# Designing a nanobody against a nucleotidyltransferase domain

The target is a nucleotidyltransferase domain-containing protein from the Bacteroidota/Chlorobiota group, and the binder is a 125-residue nanobody (VHH). All structures and outcomes here are model predictions, untested by experiment.

Target sequence: MDQAAVLEIVHRYAEAIREKFEFNRLFLFGSYAKGSFHEDSDIDIAVVFSDFDNALYMQWELMRLRRDLDIRIEPHPFRERDFEVSNPLVHEILQSGLEIKAEKVQH

Starting design: QVQLVESGGGVVQPGRSLRLSCAASGSISSINLIGWYRQAPGKQRELVASILIRDDSTNYADSVKGRFTISRDNSKNTMYLQMNSLKPEDTAVYYCYALTFRFTGNELIFGSKYWGQGTQVTVSS

Modelled complex:
Amino acid sequence: MDQAAVLEIVHRYAEAIREKFEFNRLFLFGSYAKGSFHEDSDIDIAVVFSDFDNALYMQWELMRLRRDLDIRIEPHPFRERDFEVSNPLVHEILQSGLEIKAEKVQH
Amino acid sequence: QVQLVESGGGVVQPGRSLRLSCAASGSISSINLIGWYRQAPGKQRELVASILIRDDSTNYADSVKGRFTISRDNSKNTMYLQMNSLKPEDTAVYYCYALTFRFTGNELIFGSKYWGQGTQVTVSS
């Protein structure tokens, strides 16, 4: 999968999430962010929410949203309070991940 | 502001070809990715093909791989979709689309998405 495909997938996935949920931050991390990916590599996406009640339900909803996009998307939901460098996965995300943002109109 | 104008749609028999064009104007230097979506009656708009301006890397939907080719002419700010071996399931309104984004530090910042008005492609016997 080339760079155009990954950018399209990430853009569309971020839009799909934003249509259903409010989230604070979103990151592409893992092999695609480091440039060490294969065709079969997961597209690791971290999604940071202010809070949520049920982690399993949130994971399931995020997995549902990939259905019409790309099955290699591997979503990782976090509560903001748990998104700290003491967590090794968060450290990796912040060290080598790519934060995905959209330019905002007003506020 | 970016304006996108499609042309080249029409009615053709199965197995024939069409070539769609998309002319871009306005603030076109900010466009990073340009491509085509389509929407069939009763279905959601779906990606068909796109091309990254920086290096011409391409992305195709599985349903069109090997039959459709996206290309562009930088001197005319025009993108093309060559559609060969057309099938009835290719019937749809085809939309030209453009996306802006930029990298800054460890961030990818998506900007605006622009759409053309669409051009009808009908494949029927």

Numbering is sequential along each chain and follows no antibody scheme. Target residues are always marked "target"; all others are the binder's.

The starting design sits across a helix and a strand. In CDR3, N106, L108 and F110 form backbone hydrogen bonds with target E99, K101 and E103, along the strand and the loop after it. F103, L108 and F110 cover target L98 and I100, while R102 and E107 form salt bridges with target E103 and K101 respectively.

Along the helix, L52 and F101 meet target L7, and L33, L47 and Y97 gather around target E8. L99 and F110 lie against target H11, and K113 pairs with target E15. CDR2 also reaches the start of the helix, around target D2, A4 and A5. This design is the first running best.

1. L33K/K113R is predicted to impair binding severely. In the running best, L33 of CDR1 rests against target E8 and K113 of CDR3 forms a salt bridge with target E15, but the mutant cannot be placed reliably. Arginine keeps the positive charge, so burying a lysine at position 33 may be the greater cost, even beside a glutamate. Neither mutation is tested alone.

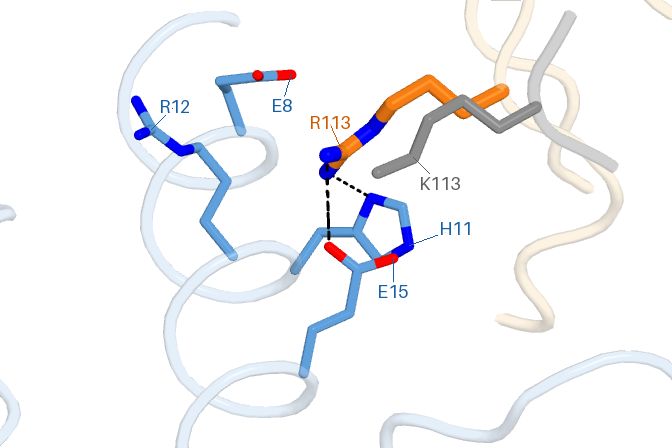
K113R near target E8, H11, R12 and E15, with the old side chain in gray, the new one in orange and target residues in blue. Here and below, any dashes link polar atoms that lie close in one sampled model; the text goes by what most predictions agree on, which may be fewer bonds.

2. F101L is computed to be unfavorable. The CDR3 phenylalanine lies against target L7, whereas leucine makes no lasting contact, and nearby F103 loses its contact with target L98. In this background, the smaller side chain seems to leave a gap in the hydrophobic packing that its neighbors do not fill.

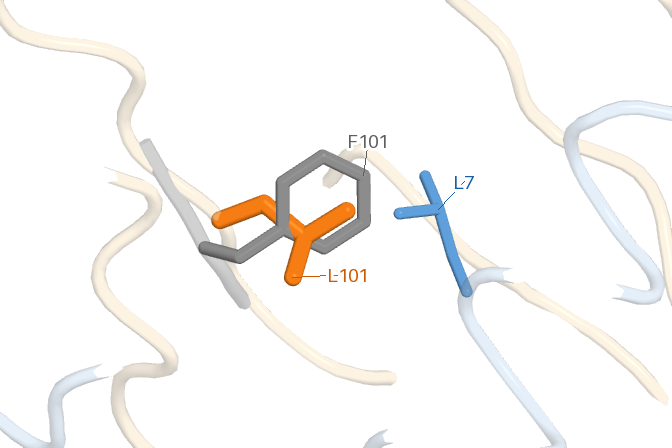
F101L beside target L7.

3. With L33V/R54L/Y97K, predicted affinity falls sharply. Beforehand, L33 and Y97 both touch target E8, the tyrosine also through a hydrogen bond, and R54 of CDR2 grazes target Q3. No dependable complex emerges for the mutant. Lysine could in principle pair with the glutamate, but it may be a poor substitute for the ring's packing; the other mutations could also contribute.

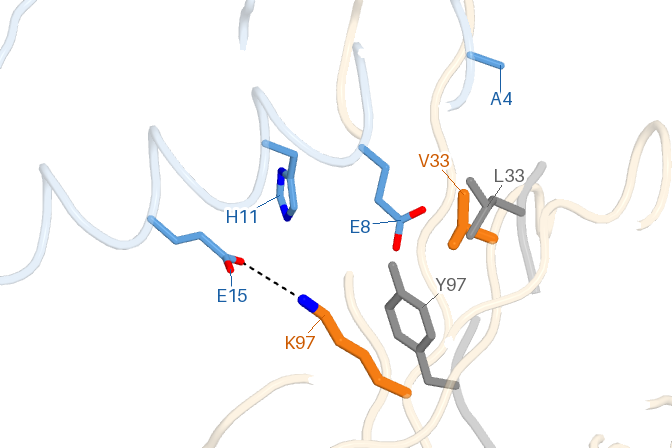
Y97K and L33V with target A4, E8, H11 and E15.

4. N32G/D55N/N106H is predicted to improve binding and becomes the running best. In CDR2, D55 only brushes target Q3, while N55 hydrogen-bonds to it. S57 gains a bond to the backbone of target Q3, as S57 and T58 release target D2. H106 keeps the backbone bond to target E99, and position 32 has no steady contact either way. Removing a negative charge near target D2 plausibly helps, though credit belongs to the set.

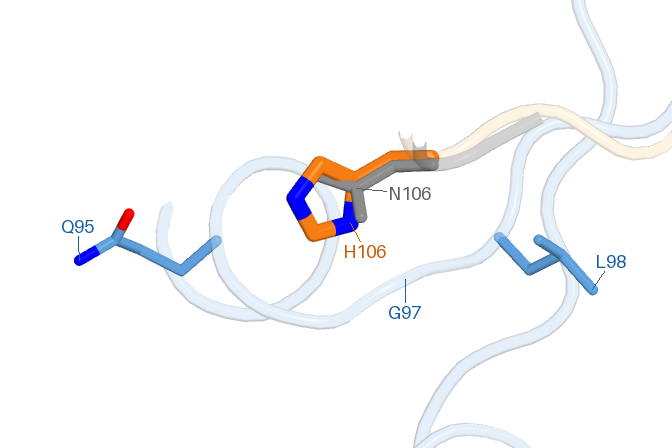
N106H with target Q95, G97 and L98.

5. Predicted affinity rises with S112P, which is carried forward. The CDR3 serine has no consistent target contact, and proline only skims target E103, so direct contact explains little. Proline restricts the backbone and may hold the loop closer to its bound shape.

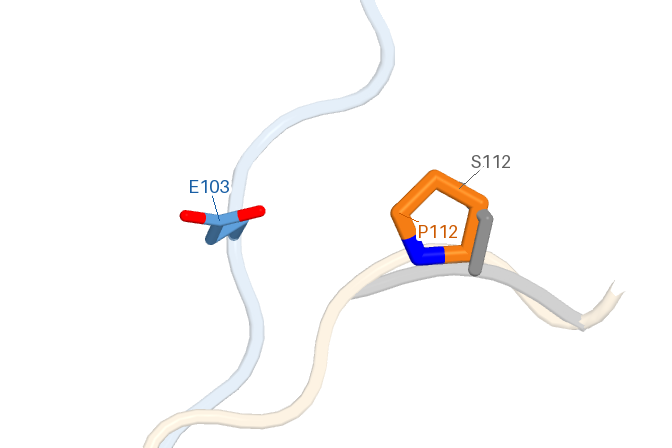
S112P near target E103.

6. The I109R/G111N design is expected to be a much weaker binder. In the running best, I109 leans on target E103 and G111 lightly touches it; the mutant has no reliable placement. These positions flank F110 and its backbone bonds to the target. Losing a strand-favoring isoleucine, a flexible glycine or both may distort that pairing, whatever attraction arginine offers the glutamate.

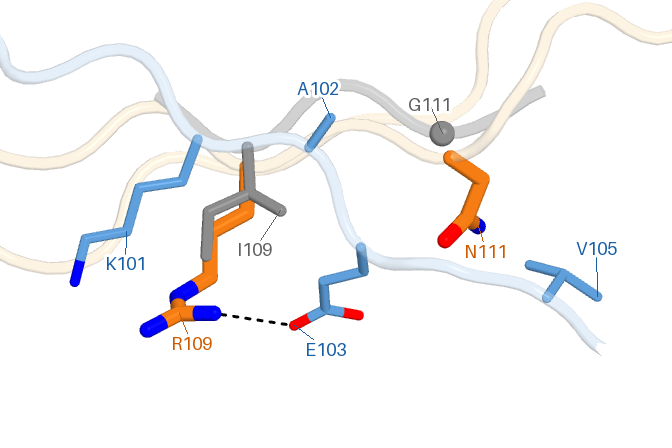
I109R and G111N with target K101, A102, E103 and V105.

7. S57N leaves predicted affinity about the same and is not kept. Both serine and asparagine hydrogen-bond to the backbone of target Q3 and A4, and asparagine adds some packing against target Q3. The first turn of a helix exposes backbone NH groups, which either small polar side chain appears able to satisfy.

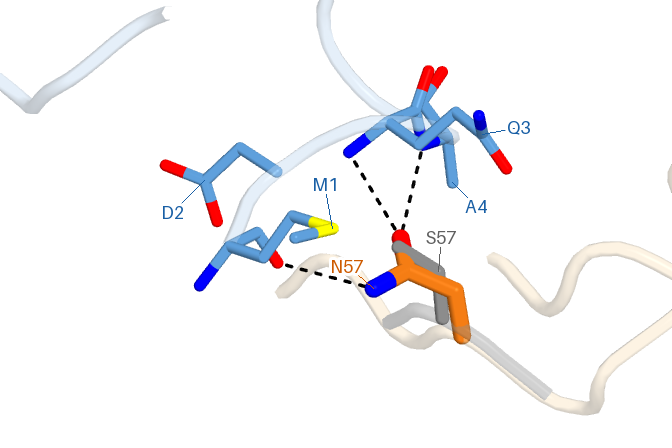
S57N with target M1, D2, Q3 and A4.

8. T104S is computed to be roughly neutral, and the running best keeps threonine. Neither residue makes a persistent target contact, so the methyl group at this CDR3 position seems to matter little.

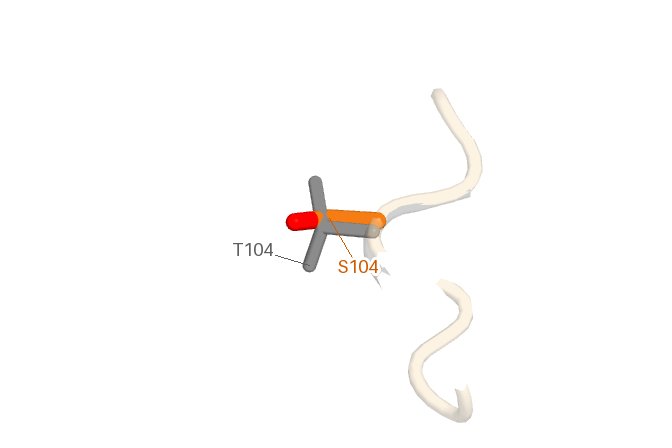
T104S, with no target residue close enough to be drawn.

9. L99Y is computed to be strongly unfavorable. The CDR3 leucine sits against target H11. Tyrosine retains that contact and also reaches target E8, while S57 and T58 gain hydrogen bonds to target D2. These added contacts do not explain the result. One possibility is that the larger, more polar ring fits poorly against the helix and shifts the binder.

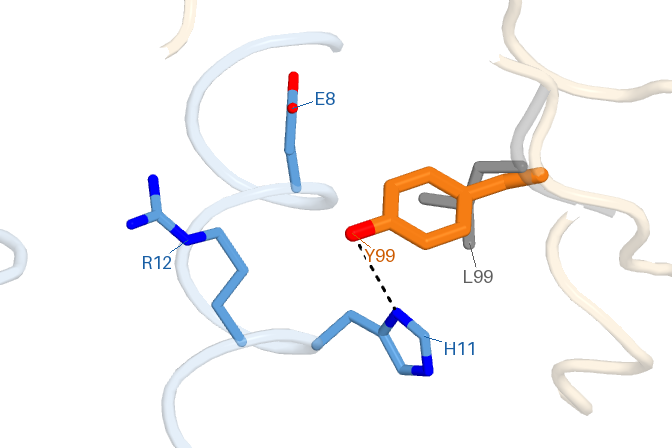
L99Y with target E8, H11 and R12.

10. Predicted affinity falls steeply with R54N/E107W/L108V. Position 54 loses the hydrogen bond to target Q3 that it makes in the running best. W107 lies against target E99 and K101, removing a repulsion with the former but also the salt bridge with the latter. V108 keeps leucine's backbone bonds and its contacts with target L98 and I100. New CDR2 hydrogen bonds to target D2 and E8 do not compensate. The lost salt bridge is a plausible cost, although it is not isolated.

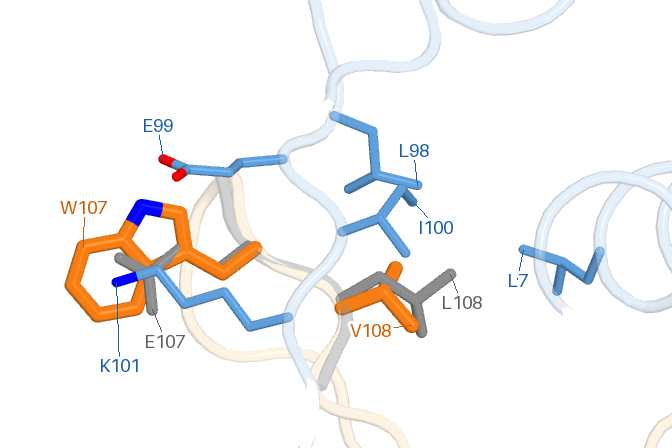
L108V and E107W with target L7, L98, E99, I100 and K101.

11. L33I/R102H makes little difference to predicted binding and is not adopted. L33 touches target A4 in the running best, and isoleucine touches both target A4 and E8. H102 gives up the salt bridge with target E103 for a glancing contact. Either both changes are tolerated, or a gain offsets a loss.

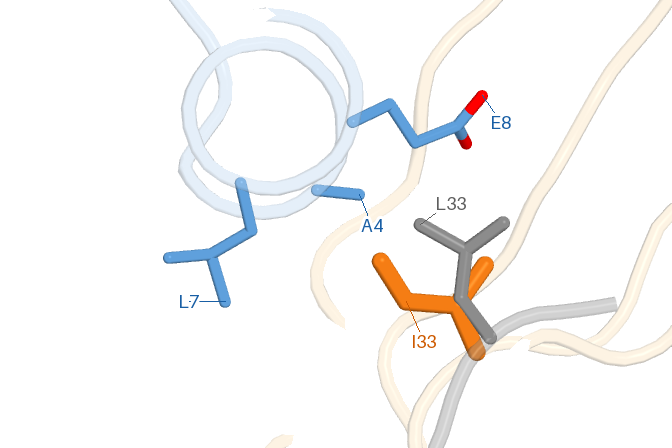
L33I with target A4, L7 and E8.

12. N55L/F110R/K113Q is predicted to impair binding greatly. The mutations remove the amide that bonds to target Q3, the ring that lies against target H11 and I100, and a lysine in light contact with target H11 and E15. No trustworthy bound arrangement is found. Placing a charge where F110 spans helix and strand is a likely problem, though the effects cannot be separated.

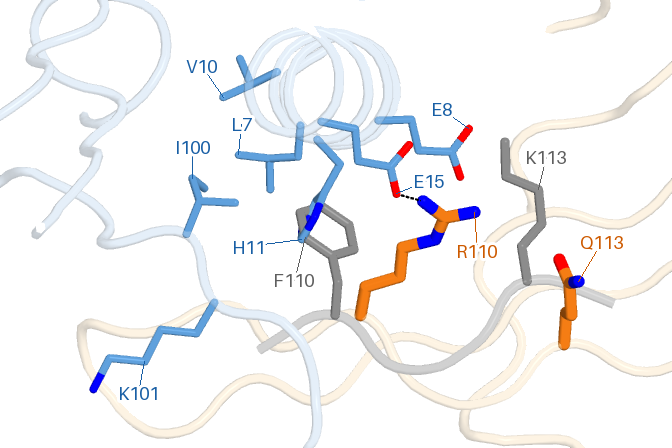
F110R and K113Q with target residues including V10, H11, E15 and I100.

13. The F103W/H106L design is expected to bind about as well as the running best, which stays in place. Tryptophan keeps the contact with target L98 and extends to target Q3 and L7. L106 retains the backbone bond to target E99, as asparagine and histidine do. Elsewhere, I109 gains contact with target K101 and R102 loses its salt bridge with target E103. Position 103 appears to have room for a larger aromatic ring.

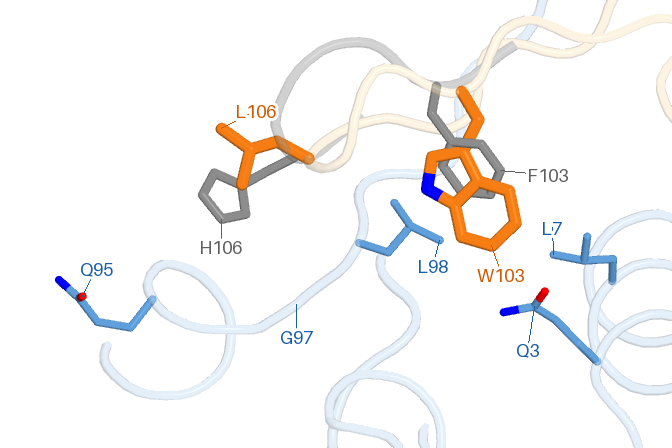
H106L and F103W with target Q3, L7, Q95, G97 and L98.

14. R54S/F101L is computed to be favorable and becomes the running best. S54 loses the hydrogen bond to target Q3, and L101 only grazes target L7. However, L33, F103 and L108 now close around target L7, with L108 leaving target L98 and I100. This repacking, absent in design 2, may explain why F101L fares differently here. The difference could come from R54S, from the mutations adopted in between, or from both.

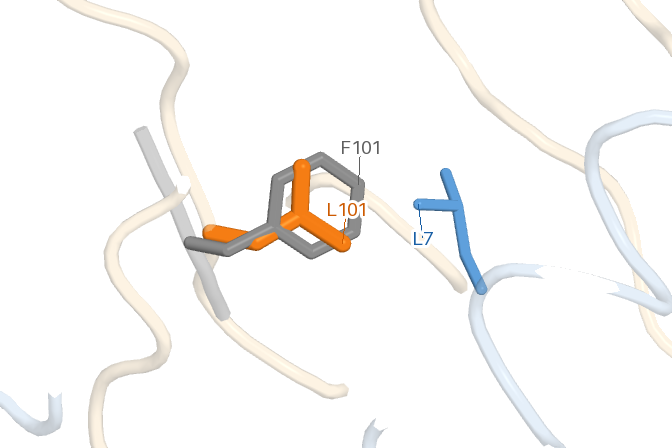
F101L next to target L7.

15. F103P brings a large fall in predicted affinity. Phenylalanine spans target L7 and L98, whereas proline has no stable contact, and the binder sits differently on the target. Set beside the tolerated tryptophan, this suggests a need for a broad hydrophobic side chain, although proline may also bend the loop out of shape.

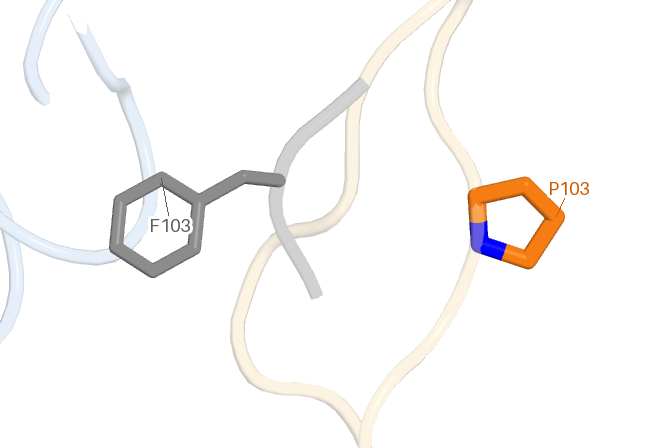
F103P, with the old binder laid onto the new pose and no target residue near enough to be drawn.

16. L33N/F103R/F110M is expected to give a far weaker binder. In the running best, L33 covers target A4, L7 and E8, F103 covers target L7 and L98, and F110 covers target V10, H11 and I100. The mutant cannot be positioned with confidence. Adding polarity while removing both rings probably disrupts the hydrophobic center of the interface, but no single mutation can be blamed.

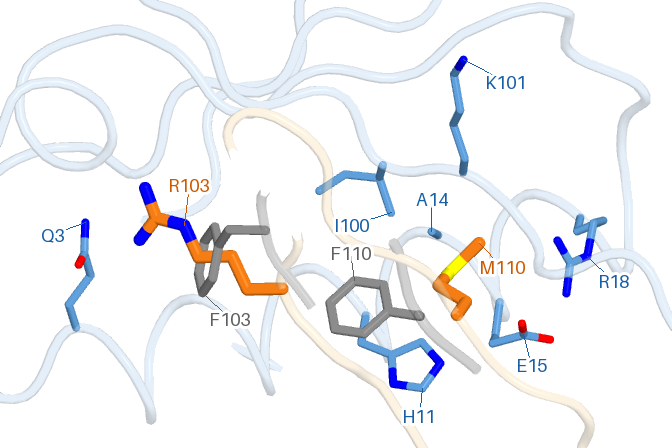
F110M and F103R with target residues including Q3, H11, A14, I100 and K101.

17. L99S/T100R is computed to be highly unfavorable. Serine scarcely reaches target H11, and arginine loses threonine's faint contact with target E103. L33 and F103 withdraw from target L7, and F110 from target V10, although L108 returns to target L98 and I100 and S50 meets target E8. Together with L99Y, this suggests that position 99 suits a medium-sized hydrophobic residue, though T100R may share the cost.

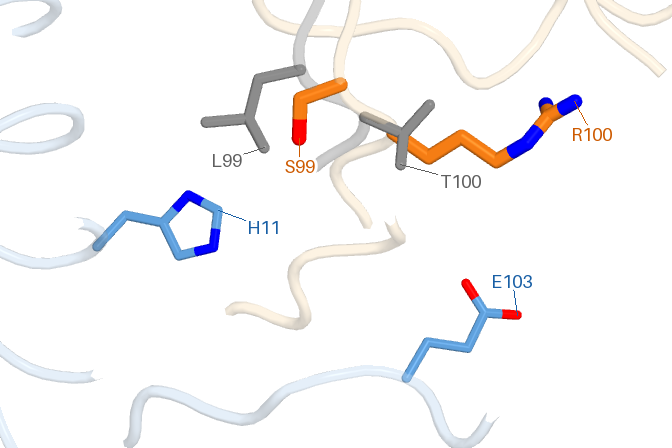
L99S and T100R with target H11 and E103.

18. With L52K/F110V, predicted affinity falls a long way. V110 keeps the backbone bonds to target K101 and E103 but loses the ring's contacts with target V10, H11 and I100. L52 lies against target Q3 and L7, whereas lysine hydrogen-bonds to target Q3 and touches target A4 and L7. Among other shifts, F103 and L108 leave target L7. Backbone pairing alone seems insufficient, though a new charge beside the hydrophobic patch could also hurt.

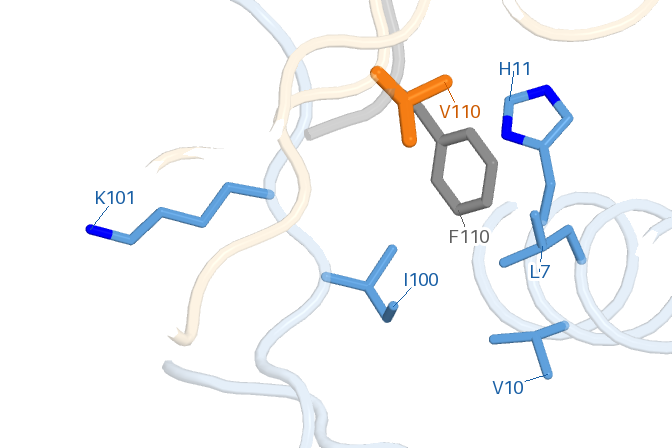
F110V with target L7, V10, H11, I100 and K101.

19. S57P is predicted to impair binding heavily. Serine hydrogen-bonds to target D2 and to the backbone of target Q3 and A4. Proline merely rests against target D2 and Q3, and a regained contact between L108 and target I100 does not make up the difference. Since asparagine preserves both the bonds to the backbone and the predicted affinity, losing those bonds is the likely cost, perhaps along with backbone strain.

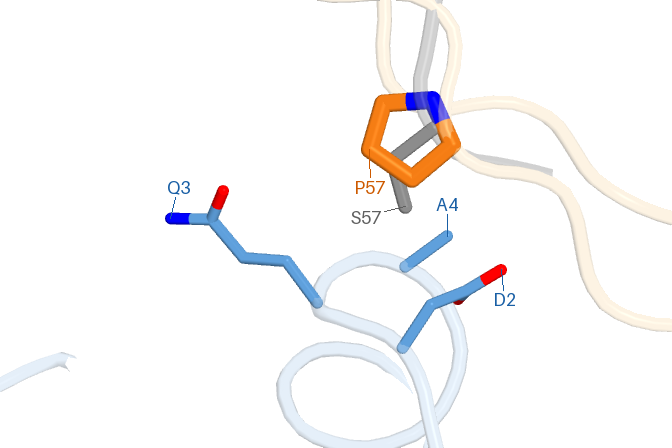
S57P with target D2, Q3 and A4.

The overall best is design 14, which carries N32G/R54S/D55N/F101L/N106H/S112P and is expected to be a much stronger binder than the starting design.

Final design: QVQLVESGGGVVQPGRSLRLSCAASGSISSIGLIGWYRQAPGKQRELVASILISNDSTNYADSVKGRFTISRDNSKNTMYLQMNSLKPEDTAVYYCYALTLRFTGHELIFGPKYWGQGTQVTVSS

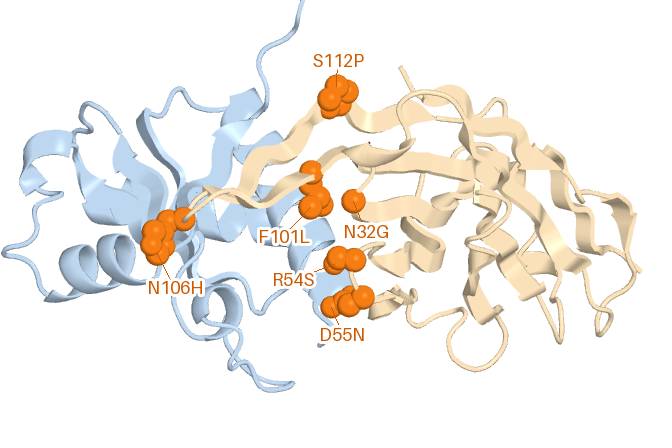
The whole final complex, with the target in pale blue, the binder in pale orange and side chains that differ from the start as orange spheres.

Against this target, the predictions favor a CDR3 that pairs its backbone with target E99, K101 and E103 through positions 106, 108 and 110, backed by hydrophobic packing. They favor phenylalanine at 110 against target V10, H11 and I100, an aromatic ring at 103 across target L7 and L98, and leucine at 99 against target H11. Aliphatic residues at 33, 52 and 108 complete the cover over target L7, and proline at 112 may steady the loop.

Around this center, the favored contacts are polar. Serine or asparagine at 57 caps the start of the helix, N55 bonds to target Q3, and S50 and Y97 bond to target E8. E107 and K113 form salt bridges with target K101 and E15 respectively. Positions 104 and 106 appear more forgiving.

The predictions argue against proline at 57 or 103 and tyrosine at 99. Less certainly, because the evidence comes from combined mutations, they also argue against positive charges at 33, 52, 97, 103 or 110, smaller side chains at 99 or 110, and disturbing the stretch from 107 to 111.